Researcher: The target is bacterial ribosome-binding factor A, and the binder is an 85-residue minibinder.

Target sequence: MPDEKRKRRIEELIQRELGRILLKHPKRGIFTKITLTSVSIAADLSVAKVFFSVFDEIKAEEAKKMLQEEAVFLRKSLAHDLNLRLTPRLNFIYDESIKRGQKLSELIDAAVASDERKRDT

Starting binder: SERNKYIYYEFMEYGKFISLMMEQTGEAVAGGDKEKLRELREVNREYQELLDELSPDTPALKLRETFKKIEALAEKFLALVEKYQ

The predicted pose of the binder on its target:
Amino acid sequence: MPDEKRKRRIEELIQRELGRILLKHPKRGIFTKITLTSVSIAADLSVAKVFFSVFDEIKAEEAKKMLQEEAVFLRKSLAHDLNLRLTPRLNFIYDESIKRGQKLSELIDAAVASDERKRDT
Amino acid sequence: SERNKYIYYEFMEYGKFISLMMEQTGEAVAGGDKEKLRELREVNREYQELLDELSPDTPALKLRETFKKIEALAEKFLALVEKYQ
Repeated sequence: MPDEKRKRRIEELIQRELGRILLKHPKRGIFTKITLTSVSIAADLSVAKVFFSVFDEIKAEEAKKMLQEEAVFLRKSLAHDLNLRLTPRLNFIYDESIKRGQKLSELIDAAVASDERKRDT
Repeated sequence: SERNKYIYYEFMEYGKFISLMMEQTGEAVAGGDKEKLRELREVNREYQELLDELSPDTPALKLRETFKKIEALAEKFLALVEKYQ
């Protein structure tokens, strides 16, 4: 309970600070299109799973590649900003939830069309 | 209907995800500037109010209308993000 609350606070802090680092990065053009959706850290702080998404799904693979290329720099910047002796390695994972928007729109449109057919008959 | 209930739950899952994205991005872009944060959070608040209008019984036409409104709010949010860079 106290350990889980502290873990949660550390995850929230990492998410916030990493988001700020991305916006100030020299490659911020692509990084401003990236949203960090959650962070999950190992209990020993060895690895942080950093979930991210982009509104333009076509850019998802580009975004992932750029985040991985910069992972060491981002980790170093995070350690510096948080003044941590032990900062987790960053593992960036694409959050697929953004893709649900297109499917949802299709489901809604199909439902409207179906209802209009029933009304007309 | 069971169809509309399924769509409602998918809608709410998607909506909460986008609202999380707005909150996280807004905090990062604002960088401690309380006025910028308030403006960005206002868009997210409007987004949440639209989600609150929905229920498992919401008819398909209302679901479509609301979906279009949340898409417009997401675009408004991104425009503010670009403005503040």

Where do they meet?

Modeller: Binder helices 1 and 3 lie against the target helix spanning S97 to D115 and a neighbouring patch around target T35, T37 and F55. All structures and outcomes here are computed predictions, not experimental measurements.

Researcher: The first step edits the binder with A60->V and A74->K. What happens?

Modeller: A60 touches target A111 and V112, and A74 touches target F55. Predicted affinity is higher, so both edits enter the working design. The partners stay the same; larger side chains may fit them more closely, though neither edit can be credited alone.

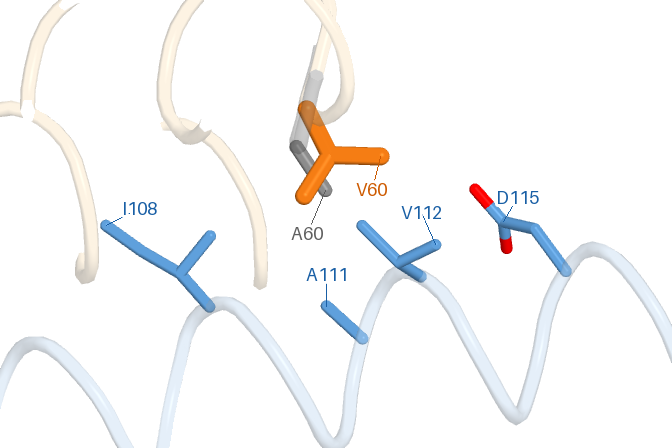
A60->V beside target A111 and V112, with the old side chain gray, the new one orange and target residues blue. These views use one predicted model apiece and draw its polar contacts as dashes; the text goes by what most predictions agree on, which may be fewer bonds.

Researcher: What about F17->S with T25->V?

Modeller: F17 nestles among target T37, S53, D95, S97 and I98, while T25 grazes target T32, T35 and F55. The pair scores below the working design. Serine holds no lasting contact, suggesting that the ring is missed.

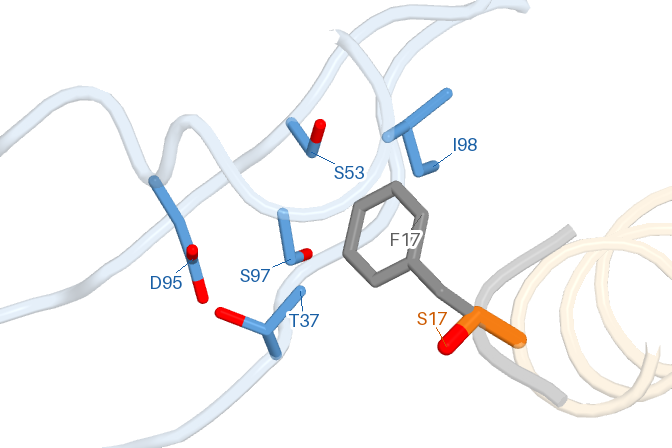
F17->S among target T37, S53 and I98.

Researcher: And F17->Y with E82->M?

Modeller: F17 occupies that same patch, and E82 brushes target K33. The predicted effect is negative. Tyrosine hydrogen-bonds to target S53 but loses target D95, while methionine skims target D56. Either edit could be responsible.

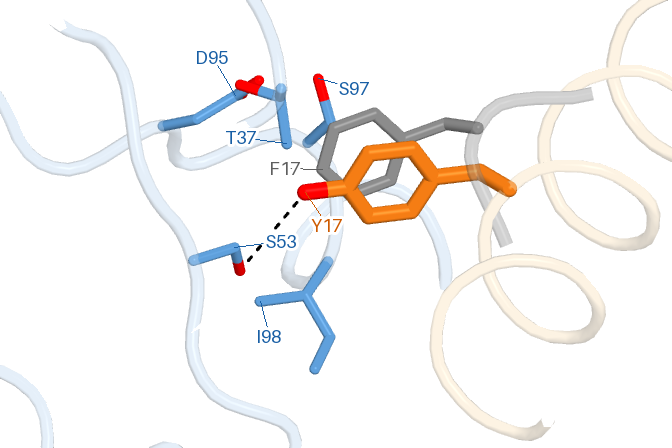
F17->Y near target S53, D95 and I98.

Researcher: How do Y14->L and I18->F fare?

Modeller: Y14 lies against target R100, G101 and L104, and I18 against target F55 and I98. Predicted affinity is much lower. Leucine hardly reaches tyrosine's partners, and F18 keeps only target F55. A broad ring may better cover the space beside the target's glycine.

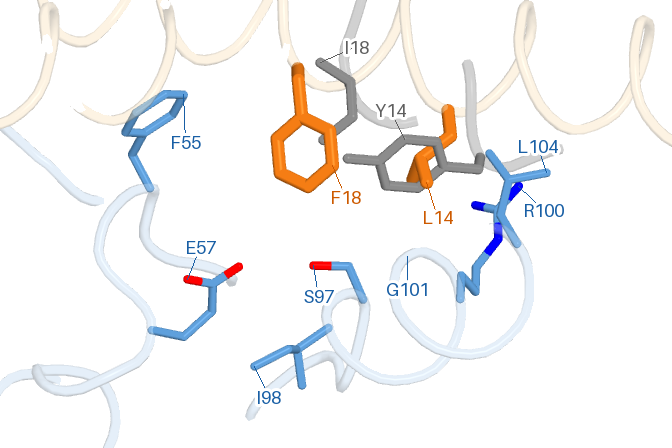
Y14->L and I18->F with target F55, I98, R100, G101 and L104.

Researcher: What does F17->D do alone?

Modeller: It removes the ring from the patch around target T37 and I98, and is predicted to weaken binding greatly. Aspartate only grazes target T35 and I98. Lost packing is the likely cause, perhaps worsened by negative charge near target D95.

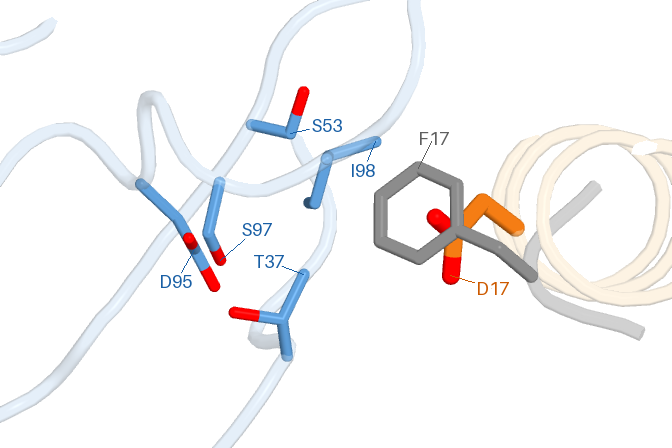
F17->D near target T37, D95 and I98.

Researcher: And M22->N with F67->D?

Modeller: M22 brushes target F55, while F67 rests on target L104, S105 and I108. This scores far below the working design. No reliable bound arrangement emerges, but burying a charge against that largely nonpolar surface is plausibly costly.

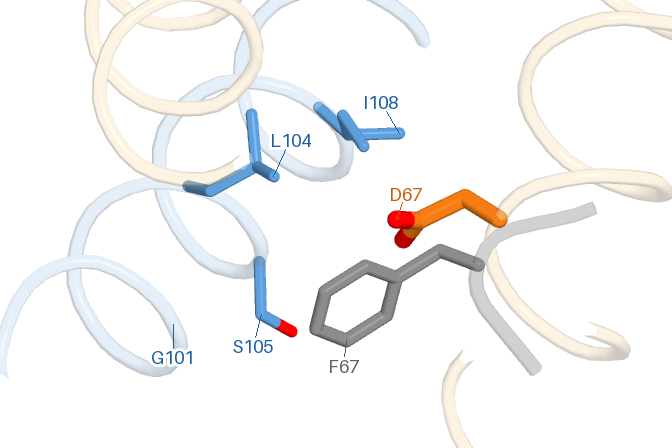
F67->D overlaid on the earlier pose, near target L104, S105 and I108.

Researcher: Suppose F17->D comes with M21->V?

Modeller: Beside F17's patch, M21 spans target T35, S53, V54, F55 and I98. The predicted effect is strongly negative. Valine retains only target T35 and F55, but since the aspartate is already damaging alone, valine's share is unclear.

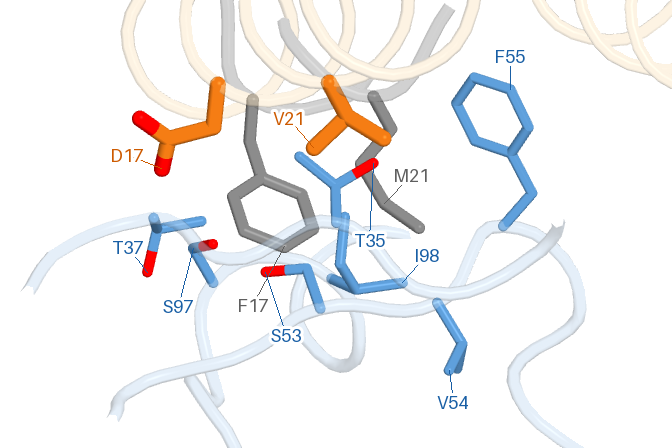
M21->V and F17->D with target T35, S53, F55 and I98.

Researcher: What follows from E10->N and F11->Y?

Modeller: E10 forms a salt bridge with target R100, and F11 contacts target L104 and I108. Predicted affinity is far lower, and the binder's placement becomes uncertain. Losing the charge pair or burying a hydroxyl could each contribute.

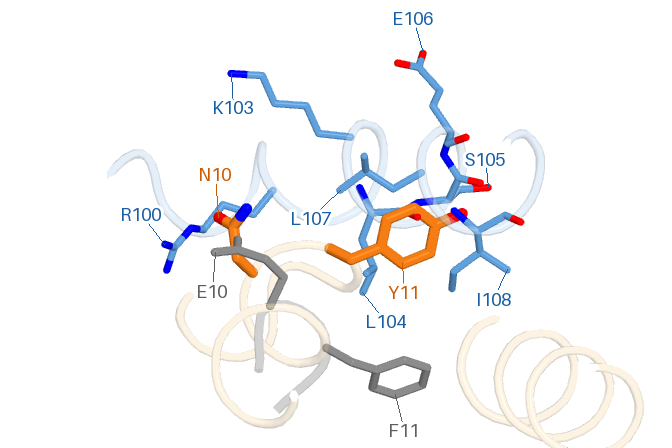
F11->Y and E10->N overlaid on the earlier pose, near target R100, L104 and I108.

Researcher: How about F17->H with R64->V?

Modeller: F17 fills its patch by target I98, and R64 leans on target I108 and V112. Together the edits are predicted to weaken binding. Histidine hydrogen-bonds to target S53 and keeps target I98 but loses the other partners, while valine loses target V112. Reduced packing probably outweighs the new bond.

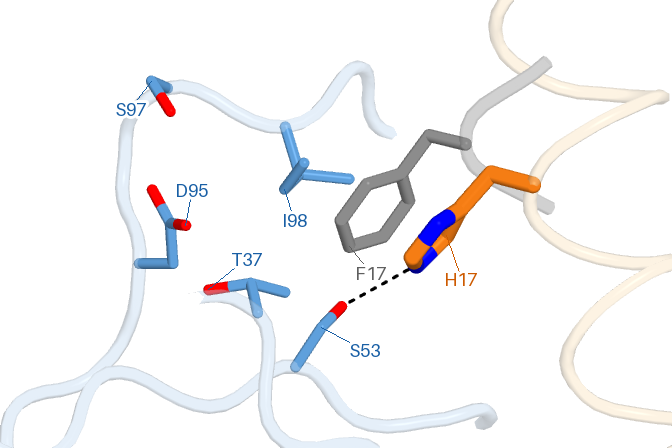
F17->H beside target T37, S53 and I98.

Researcher: And R64->E alone?

Modeller: Arginine's partners are again target I108 and V112. The edit scores above the working design and is carried forward. Glutamate keeps both contacts, and binder Q85 gains a hydrogen bond to the backbone of target T32. Yet glutamate also sits near the like-charged target D109, so the local contacts don't explain the gain.

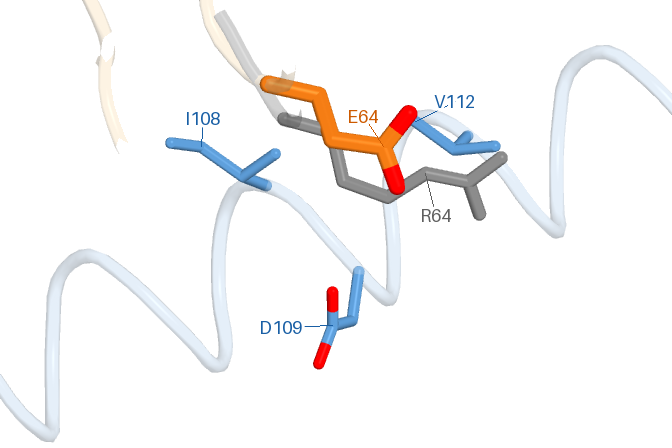
R64->E beside target I108, D109 and V112.

Researcher: From there, what do Q24->L and E64->K do?

Modeller: Q24 touches target T35, and E64 lies on target I108 and V112. They are predicted to weaken binding sharply. With no dependable pose, the cause remains unresolved.

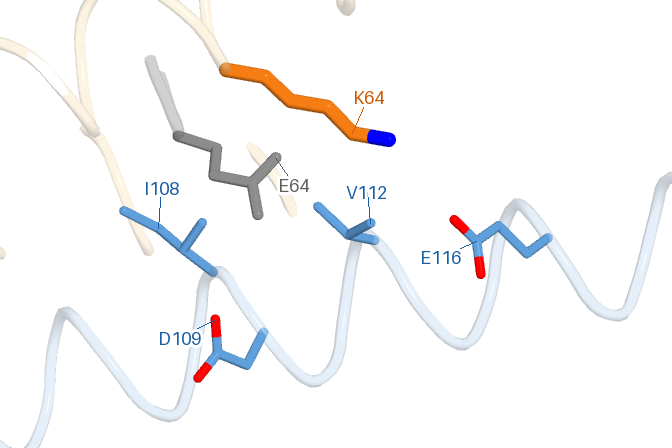
E64->K overlaid on the earlier pose, near target I108, D109 and V112.

Researcher: What if E64->K accompanies F67->H?

Modeller: Both original residues contact target I108, with F67 also covering target L104 and S105. Predicted affinity is essentially unchanged, and the working design stays. Both replacements keep their packing partners, and the like-charge pairing with target D109 disappears.

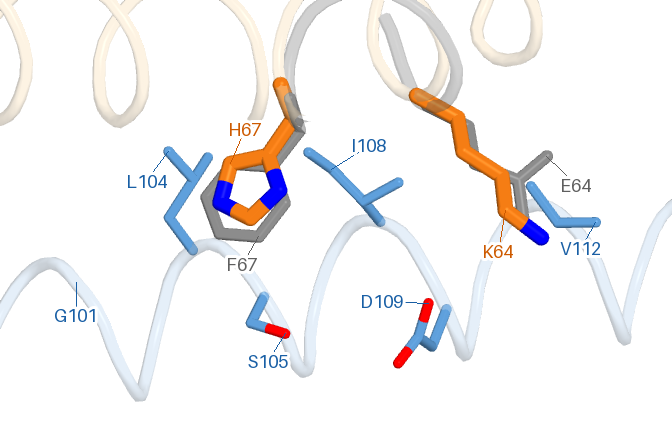
F67->H and E64->K along target L104, S105, I108, D109 and V112.

Researcher: And F67->H by itself?

Modeller: It replaces the same ring on target L104, S105 and I108, and scores far below the working design, without a trustworthy pose. Lysine at binder position 64 apparently offsets the more polar histidine, perhaps through a better charge match with target D109.

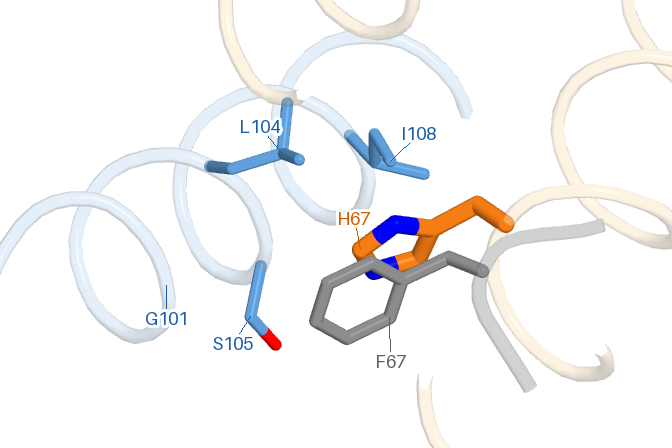
F67->H overlaid on the earlier pose, near target L104, S105 and I108.

Researcher: What about L40->F?

Modeller: L40, in binder helix 2, has no persistent target contact. The predicted effect is negative. Phenylalanine makes none either, so direct contacts offer no explanation; its bulk might disturb the binder's own packing.

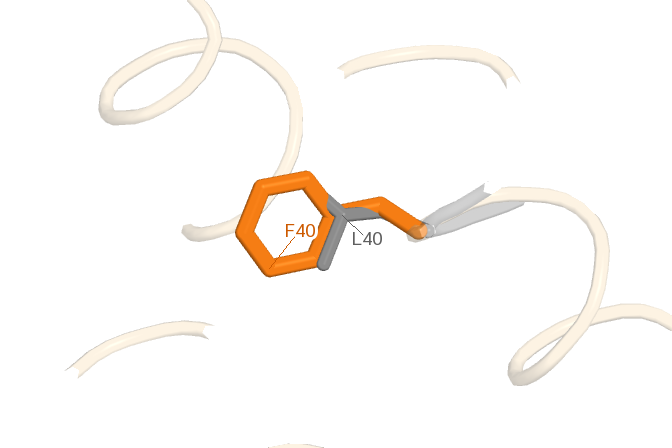
L40->F, with no target residue close enough to draw.

Researcher: How do K74->F and E82->I compare?

Modeller: K74 rests on target F55, and E82 now forms a salt bridge with target K33. Predicted affinity is much lower. Phenylalanine still meets target F55, but isoleucine finds no steady partner, and binder Q85 loses its bond to target T32. Those lost polar links may be the cost.

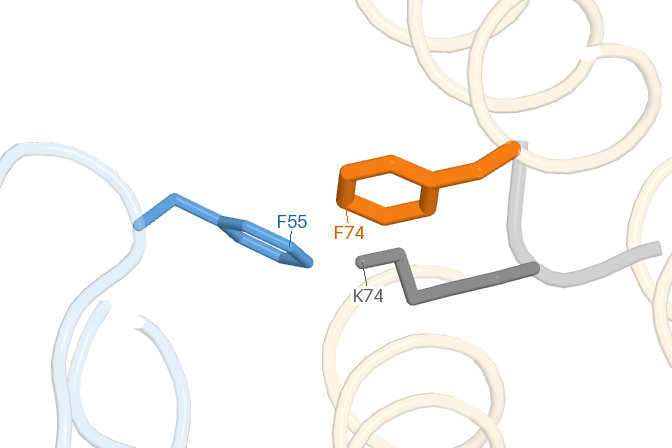
K74->F beside target F55.

Researcher: And Y14->H with L63->Y?

Modeller: Y14 covers target R100, G101 and L104, while L63 just reaches target I108. The predicted effect is strongly negative, and the pose is unsettled. A smaller ring at binder position 14 or crowding at 63 could be responsible.

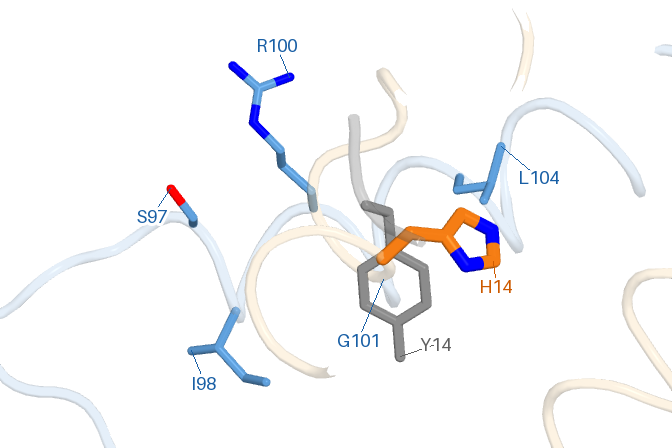
Y14->H overlaid on the earlier pose, near target R100, G101 and L104.

Researcher: What comes of E10->F with L20->K?

Modeller: E10 pairs with target R100 and touches target L107; L20 skims target T37. This scores far below the working design, with no reliable placement. Both steps that remove binder E10 fare badly, suggesting its salt bridge matters, though neither isolates it.

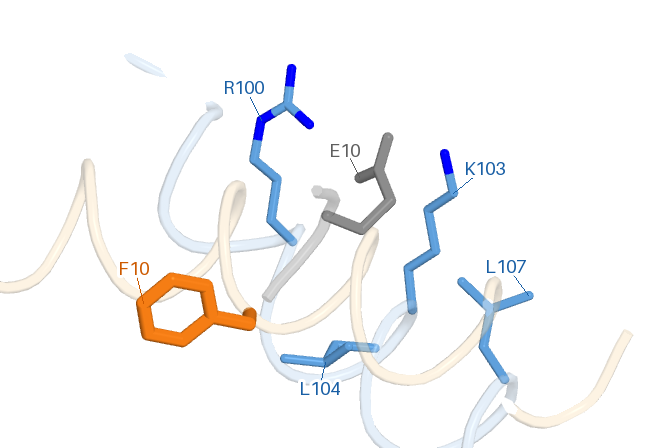
E10->F overlaid on the earlier pose, near target R100 and L107.

Researcher: And E82->M alone?

Modeller: It replaces the glutamate paired with target K33, and is predicted to weaken binding greatly. Methionine merely brushes target D56, and binder Q85 loses its bond to target T32. Binder I18 and M22 gain packing on target F55, but that apparently cannot replace the polar links.

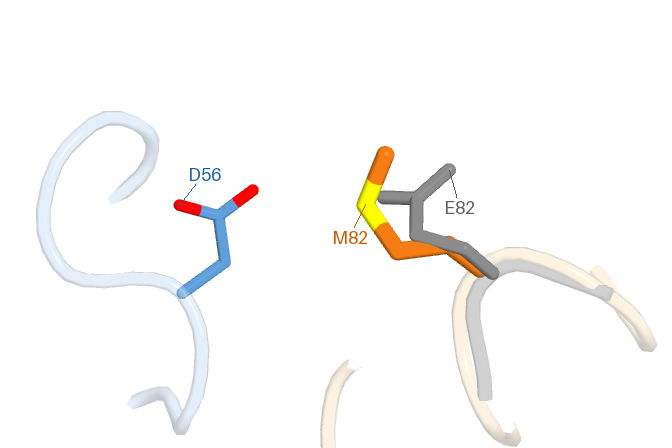
E82->M near target D56, with the old binder overlaid on the new pose.

Researcher: Which design is best overall?

Modeller: The one carrying A60->V, R64->E and A74->K, whose predicted affinity is far higher than the starting binder's.

Final binder: SERNKYIYYEFMEYGKFISLMMEQTGEAVAGGDKEKLRELREVNREYQELLDELSPDTPVLKLEETFKKIEALKEKFLALVEKYQ

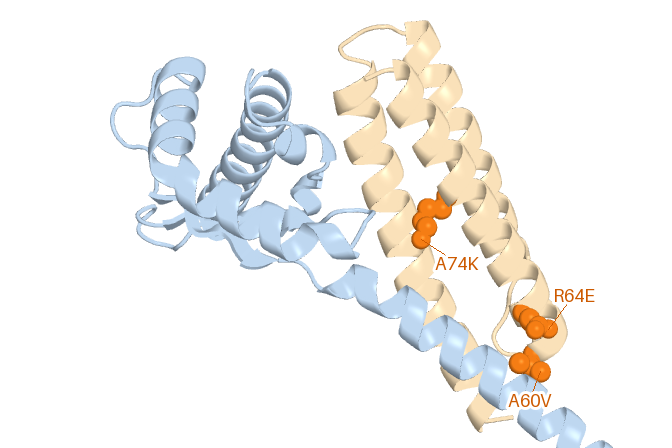
The final complex, with the target pale blue, the binder pale orange and the changed side chains as orange spheres.

Researcher: So what does this target want from a binder?

Modeller: The predictions favor a nonpolar core with charge pairs at its edges. On the binder, that means phenylalanine at 17 against target T37 and I98, and aromatic rings at 11, 14 and 67 around target L104. Binder M21 supplies a long, flexible side chain across target T35 and F55, while binder E10 and E82 pair with target R100 and K33. Single edits support binder F17, F67 and E82; the others rest on contacts and paired edits.

They also favor binder V60 and K74 together, and glutamate over arginine at 64 despite the nearby target D109. They disfavor small or more polar replacements at binder position 17, nonpolar ones at 82, and phenylalanine at 40. Histidine at 67 is tolerated with lysine at 64 but not with glutamate, so those neighbours are best judged together.